Target, a DUF4440 domain-containing protein from Nocardiopsis: MDPTSAVHEAITAEMRLLEPDLRADPTRARALLAPDFTEYGSSGTVYDRAAILDLLQHHNSGPAVRHRPHVHHMAGRQLAPGLVQLTYTTSTTGHRSLRSSLWRQDSDHTWRCFFHQATPTRP

Starting minibinder, 73 residues: SYKDFTVEQLLAAFRKTVRHHSMIEGASPEDALIVYKKVLYKYENGEDVSDEDRELLFKKINDLLDAIGNDIQ

Computed backbone of the complex, before any changes:
């Protein structure tokens, strides 16, 4: 797969993972995360896949209002065959974070995120 | 809207939300807990829970959810 196609597939998958309806469905969200997925949250909290799936479902379900963050400067580059790095910025009222994701294409040709990190920055 | 939910539903939603919020490093839910405890006391004692109380509790739920959403992907 050429680098442009790999980057587009990873960006598409990242944007799906930001969709409220997908985040509310742990089966669909789990399909986009590697078993060894790790996330460093903006607070410095370390989450594993199970924790992220639980938080995504709660944040995007029930009576509370769901809000998609605004995504800016989404960019990707292929670091190696089947390995894409994405970088982007998210903003909501009073909160802005720089973000990086690492996506790996597994042997079944499915792209899965195995690492995400957020760094808070000035709003 | 807060009007779509009963007091019982708001209290249950708050409990679940604060549990998840507590996972966040440096989480500080004190202001929200004050509102929750006031509404819970009224509810348990059969006192009237005003629209203002319900609206404020709903706002605190959303404040905690915003913190969760800002911390994760």
């Amino acid at each position: 797969m050429d680098p442009t196609s790999a980057v587009h597939e990873a960006i598409t998958a990242e944007m799906r993972l930001l969709e409220p309806d997908l985040r509310a469905d742990p089966t669909r969200a789990r399909a986009l995360l590697a078993p060894d997925f790790t996330e460093y949250g903006s607070s410095g909290t370390v989450y594993d896949r199970a924790a992220i799936l639980d938080l995504l479902q709660h944040h995007n379900s029930g009576p509370a209002v769901r809000h998609r963050p605004h995504v800016h400067h989404m960019a990707g580059r292929q670091l190696a065959p089947g390995l894409v790095q994405l970088t982007y910025t998210t903003s909501t009222t009073g909160h802005r974070s720089l973000r990086s994701s690492l996506w790996r294409q597994d042997s079944d040709h499915t792209w899965r995120c195995f690492f995400h990190q957020a760094t808070p920055t000035r709003p | 809207s807060y009007k779509d939910f009963t007091v019982e539903q708001l209290l249950a939603a708050f409990r679940k939300t604060v549990r998840h919020h507590s996972m966040i490093e440096g989480a500080s839910p004190e202001d929200a807990l004050i509102v929750y405890k006031k509404v819970l006391y009224k509810y348990e004692n059969g006192e009237d829970v005003s629209d203002e109380d319900r609206e404020l509790l709903f706002k605190k739920i959303n404040d905690l959810l915003d913190a969760i959403g800002n911390d994760i992907q």

The target's site includes a helical stretch from Ala51 to His59, strand residues such as Tyr47, Thr92 and His116, and loops carrying Ser42 and Pro63. All structures and binding changes here are computed, not measured. Each mutant alters the baseline, the best binder so far.

## Position 20

Q: Binder His20, in helix 1, hydrogen-bonds to target Asp54 and rests against Leu55 and His58. Is His20Met a predicted upgrade or downgrade?

A: Neither; a sideways move, so the baseline stays. Methionine loses the hydrogen bond but keeps the packing, suggesting that bond adds little.

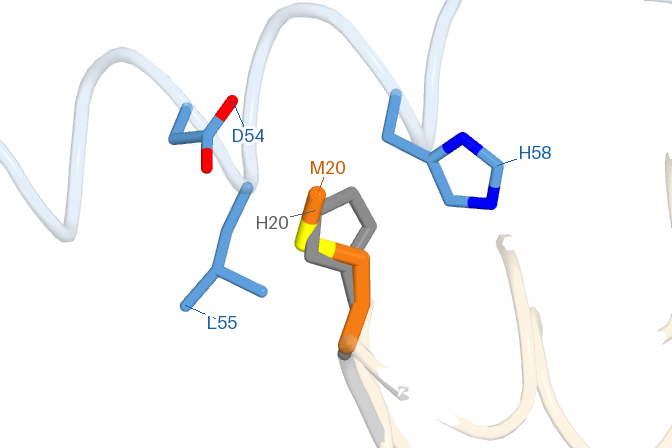
His20Met beside target Asp54, Leu55 and His58, with the old side chain gray, the new orange and target residues blue. These views use one predicted model apiece and draw its polar contacts as dashes; some don't hold up in repeat predictions, and the text doesn't count them.

## Position 70

Q: Binder Asn70, in helix 3, hydrogen-bonds to target Thr92 and lies against His95. Would dropping Asn70Ser mean missing a better binder?

A: No, drop it; predicted binding declines. Serine bonds to His95 instead, and is probably too short to reach Thr92.

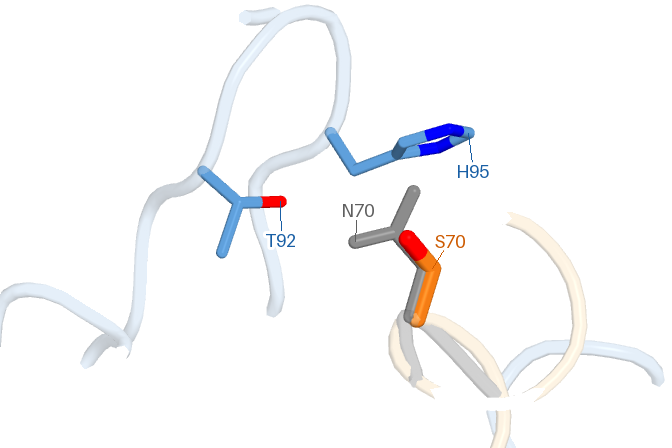
Asn70Ser with target Thr92 and His95.

## Position 23

Q: Binder Met23, in helix 1, touches target Tyr47 and Leu55. Should Met23Tyr bind better or worse?

A: Neither; the prediction is about the same, and the baseline stands. Tyrosine trades Tyr47 for Ala51 and a hydrogen bond to Asp54, apparently an even exchange.

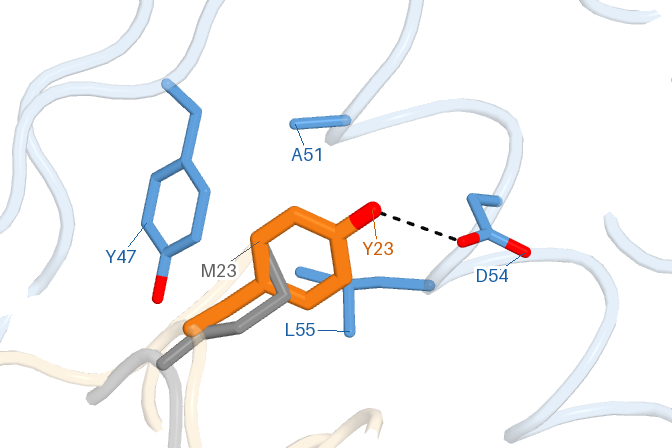
Met23Tyr with target Tyr47, Ala51, Asp54 and Leu55.

## Positions 25 and 71

Q: Binder Glu25, in a loop, backbone-bonds to target Thr45, while Asp71 hydrogen-bonds to Ser42, Ser43 and Tyr47. Is Glu25Asp/Asp71Pro an upgrade or a downgrade?

A: A large predicted downgrade, with no reliable placement on the target. Proline lacks both the carboxylate and a backbone NH, so it plausibly dismantles that network, though neither mutation is tested alone.

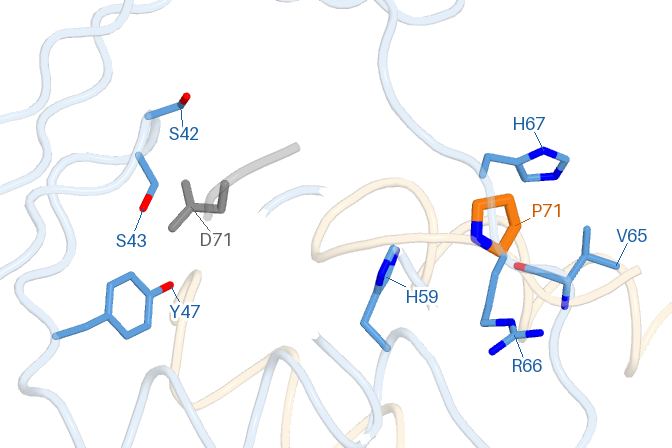
Asp71Pro, overlaid on the earlier pose, near target Ser42, Ser43 and Tyr47.

## Position 58

Q: Binder Phe58, in helix 3, leans on target Val65. Would skipping Phe58His lose a better binder?

A: No, it is predicted to bind about the same, and is set aside. Histidine only grazes target Pro63, so the Val65 contact looks dispensable.

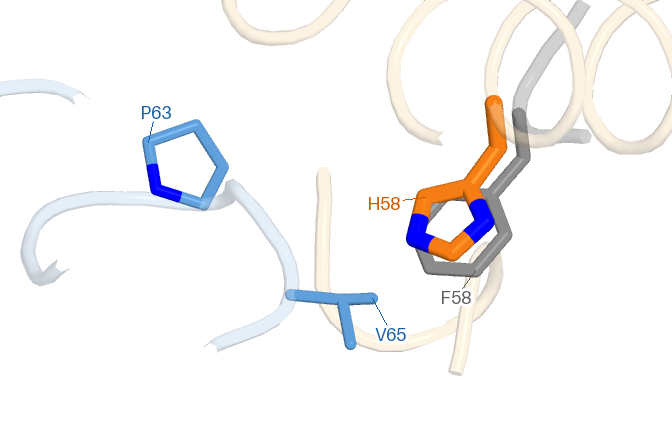
Phe58His with target Pro63 and Val65.

## Positions 23 and 70

Q: Binder Met23 meets target Tyr47 and Leu55, and Asn70 bonds to Thr92. Does Met23Tyr/Asn70Leu bind better or worse than the baseline?

A: Far worse in the prediction, which finds no dependable pose. Tyr23 alone is neutral, so suspicion falls on Leu70, whose side chain cannot hydrogen-bond.

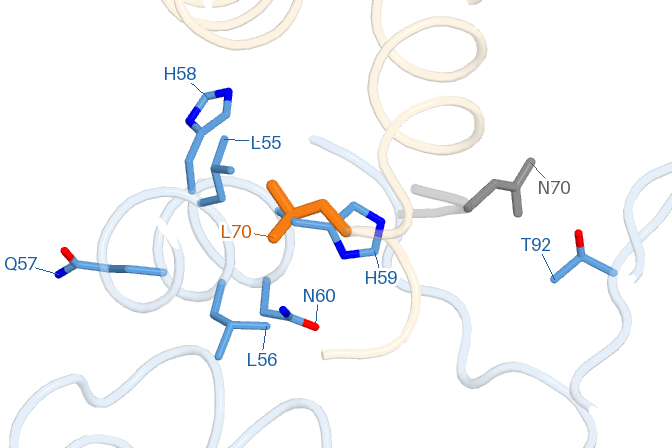
Asn70Leu, overlaid on the earlier pose, near target Leu55, His59 and Thr92.

## Positions 65 and 73

Q: Binder Leu65, in helix 3, contacts target His59 and Ala64, and terminal Gln73 hydrogen-bonds to Glu14. Is Leu65Glu/Gln73Ile an upgrade or a downgrade?

A: A large predicted downgrade. The binder shifts, losing contacts with target Pro63. Glu65 moves to target His95, while Ile73 meets Leu17, Glu39 and His116. Charging a packing position may be the cause, but the mutations are not separated.

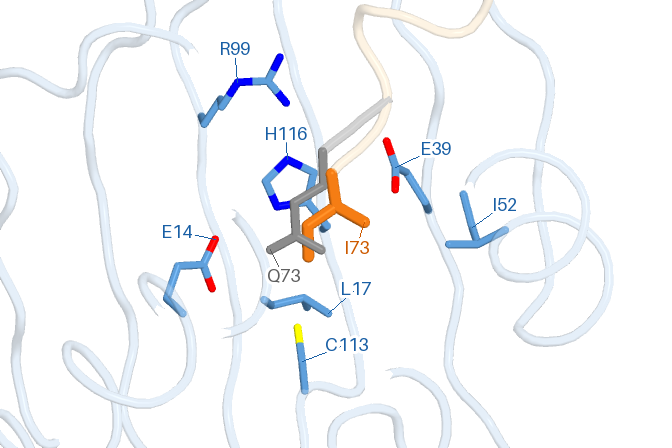
Gln73Ile with target Glu14, Leu17, Glu39 and His116.

## Positions 5 and 16

Q: Binder Phe5, in a loop, sits against target Pro63, and Lys16, in helix 1, against His58. Would dropping Phe5Tyr/Lys16Asp mean missing a better binder?

A: Yes, keep it; predicted binding improves, making this the baseline. Tyr5 adds a hydrogen bond to Pro63's backbone, Asp16 adds one to His58, and binder Asn62 now bonds to target Arg66. Any of these could contribute.

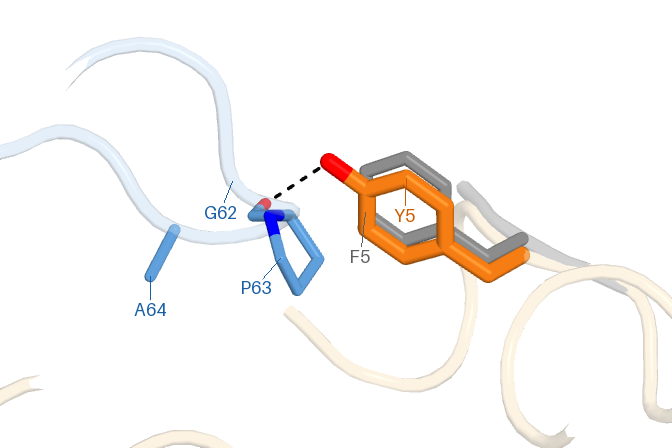
Phe5Tyr with target Gly62, Pro63 and Ala64.

## Positions 20 and 61

Q: Binder His20 hydrogen-bonds to target Asp54, and Ile61, in helix 3, touches Pro63. Should His20Arg/Ile61Met bind better or worse?

A: Better; predicted binding improves, and both mutations join the baseline. Arg20 forms a salt bridge with Asp54, Met61 still touches Pro63, and binder Asp16 slips from His58. The charge pair is a likely contributor, though this mutant cannot isolate it.

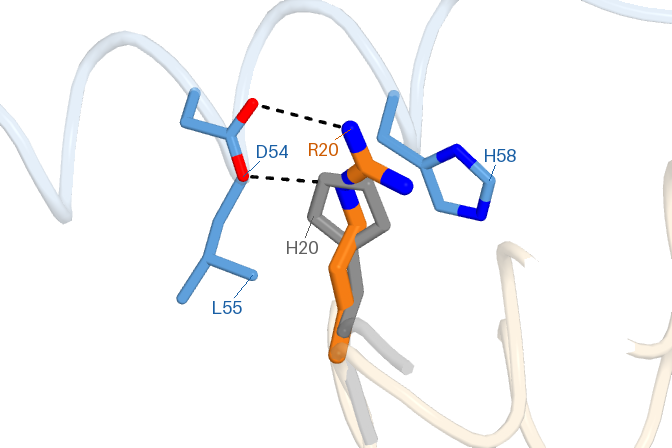
His20Arg with target Asp54, Leu55 and His58.

## Position 20 again

Q: Binder Arg20 pairs with target Asp54 and lies along Leu55 and His58. Is Arg20Met an upgrade or a downgrade?

A: A predicted downgrade, so arginine stays. Methionine keeps the packing but loses the salt bridge. Since it earlier matches histidine, arginine's advantage probably comes from its charge.

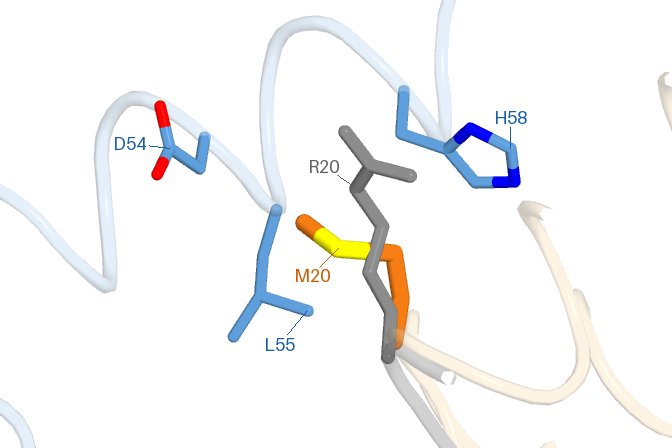
Arg20Met with target Asp54, Leu55 and His58.

## Positions 16 and 62

Q: Binder Asp16 only brushes target His58, while Asn62, in helix 3, bonds to Arg66. Would omitting Asp16Leu/Asn62Trp lose a better binder?

A: No, drop it; predicted binding falls steeply. Leu16 stays marginal, while Trp62 leaves Arg66 for Ala64. Binder Asn70 also loses target Thr92, so the bulky ring may unseat helix 3, although Leu16 cannot be cleared.

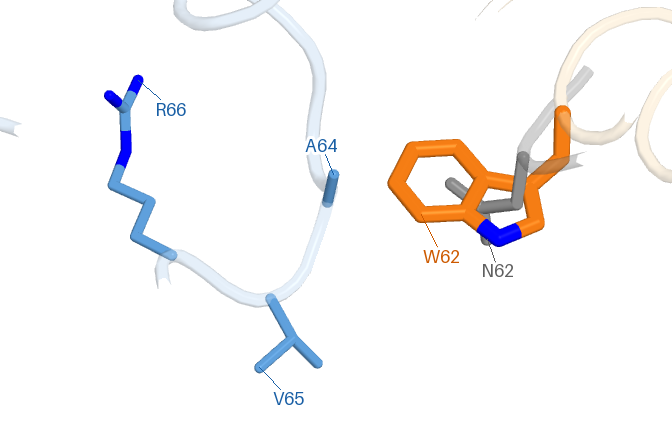
Asn62Trp with target Ala64, Val65 and Arg66.

## Position 65

Q: Binder Leu65 nestles against target His59 and Arg66. Does Leu65Gln bind better or worse?

A: Worse; predicted binding drops, so leucine stays. Glutamine still reaches His59, but binder Thr17, Arg20 and Asn62 lose their bonds to the target. Together with the Glu65 mutant, this suggests a nonpolar side chain seats the binder better.

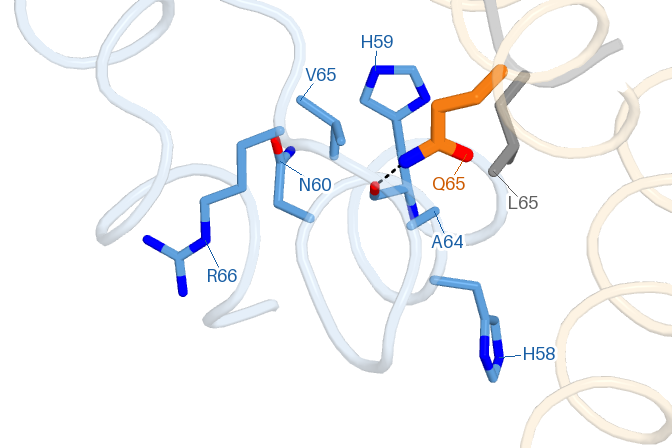
Leu65Gln with target His59, Ala64 and Arg66.

## Position 72

Q: Binder Ile72, in the tail, fits among target Tyr47, Ile52, Leu55 and Leu56. Is Ile72Leu an upgrade or a downgrade?

A: A large predicted downgrade. Leucine loses Ile52 and Leu56. The two side chains are isomers, so this hydrophobic pocket seems to select for shape, favoring isoleucine's branch near the backbone.

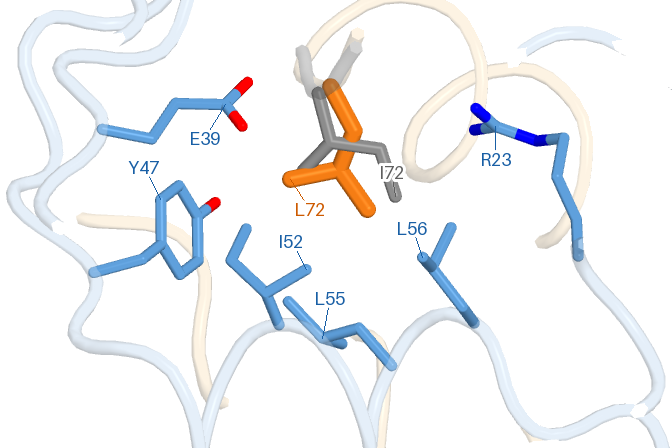
Ile72Leu with target Tyr47, Ile52, Leu55 and Leu56.

## Positions 16 and 70

Q: Binder Asp16 skims target His58, and Asn70 bonds to Thr92. Would dropping Asp16Ala/Asn70Asp mean missing a better binder?

A: No, drop it; predicted binding declines sharply. Ala16 makes no lasting contact. Asp70 gains bonds to target Ser42 and Ser97 and a salt bridge with Arg99, but loses Thr92. That loss echoes Ser70, though Ala16 may share the blame.

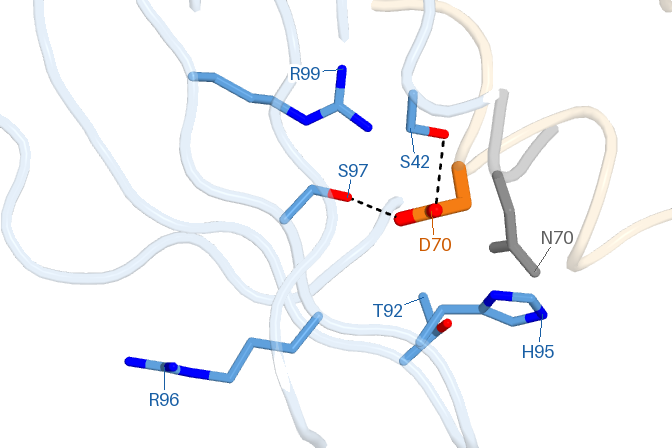
Asn70Asp with target Ser42, Thr92, Ser97 and Arg99.

## Position 73

Q: Binder Gln73 hydrogen-bonds to target Glu14 and touches His116. Should Gln73Leu bind better or worse?

A: Better; predicted binding improves, giving a new baseline. Leucine gives up Glu14 but adds target Leu17, keeping the backbone bonds to Arg23 and Glu39. Nonpolar packing apparently outweighs the lost bond. Isoleucine also reaches Leu17, so that earlier mutant's decline may stem from Glu65.

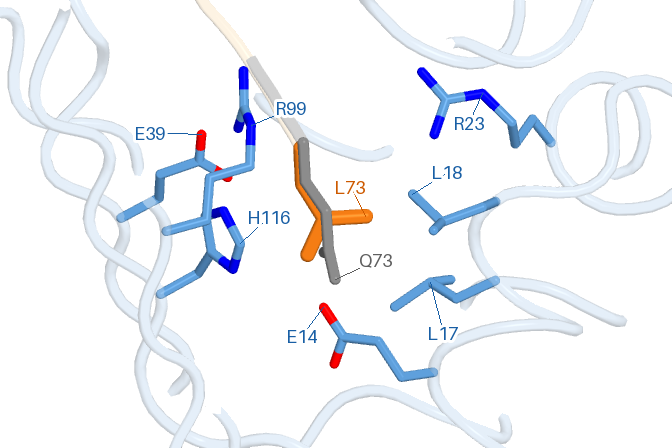
Gln73Leu with target Glu14, Leu17 and His116.

## Positions 62 and 70

Q: Binder Asn62 bonds to target Arg66, and Asn70 to Thr92. Is Asn62Asp/Asn70His an upgrade or a downgrade?

A: Neither; a predicted sideways move, and the baseline holds. Asp62 forms a salt bridge with Arg66, and His70 bonds to Thr92 and His95. Both may simply preserve the old roles, or their effects may cancel.

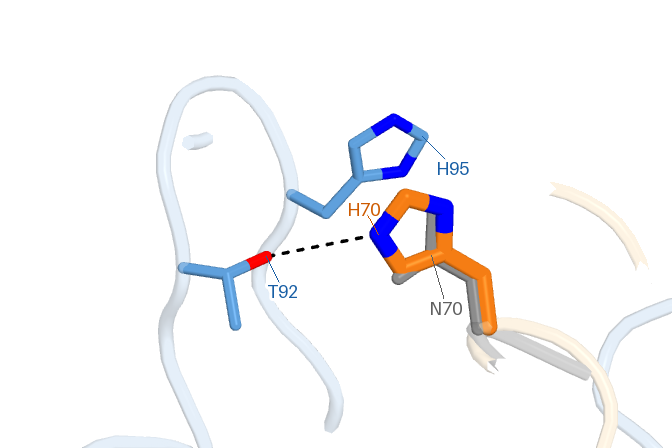
Asn70His with target Thr92 and His95.

## What this target wants

The best design carries Phe5Tyr/Lys16Asp/His20Arg/Ile61Met/Gln73Leu and is predicted to bind far better than the start.

Its sequence: SYKDYTVEQLLAAFRDTVRRHSMIEGASPEDALIVYKKVLYKYENGEDVSDEDRELLFKKMNDLLDAIGNDIL

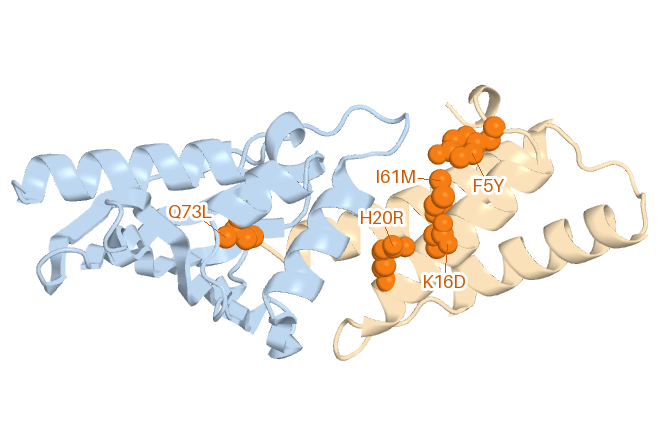
The final complex, target pale blue and binder pale orange, with side chains changed from the start as orange spheres.

The predictions favor a closely fitted binder tail. They prefer isoleucine at 72 for the target's hydrophobic pocket and leucine at 73 against Leu17. Binder position 70 appears to need a polar side chain that bonds to target Thr92, such as asparagine or perhaps histidine. Binder Asp71 supplies the network to target Ser42, Ser43 and Tyr47.

Elsewhere, the predictions favor arginine at binder position 20 opposite target Asp54, leucine at 65 against His59, and a small polar residue at 62 facing Arg66. Binder Tyr5, Asp16 and Met61 come from improved pairs and earn no individual credit, while positions 23 and 58 tolerate the changes tried.

The predictions argue against leucine at 72, serine at 70 and glutamine at 65. On the weaker evidence of paired mutations, they also discourage proline at 71, leucine or aspartate at 70, glutamate at 65 and tryptophan at 62.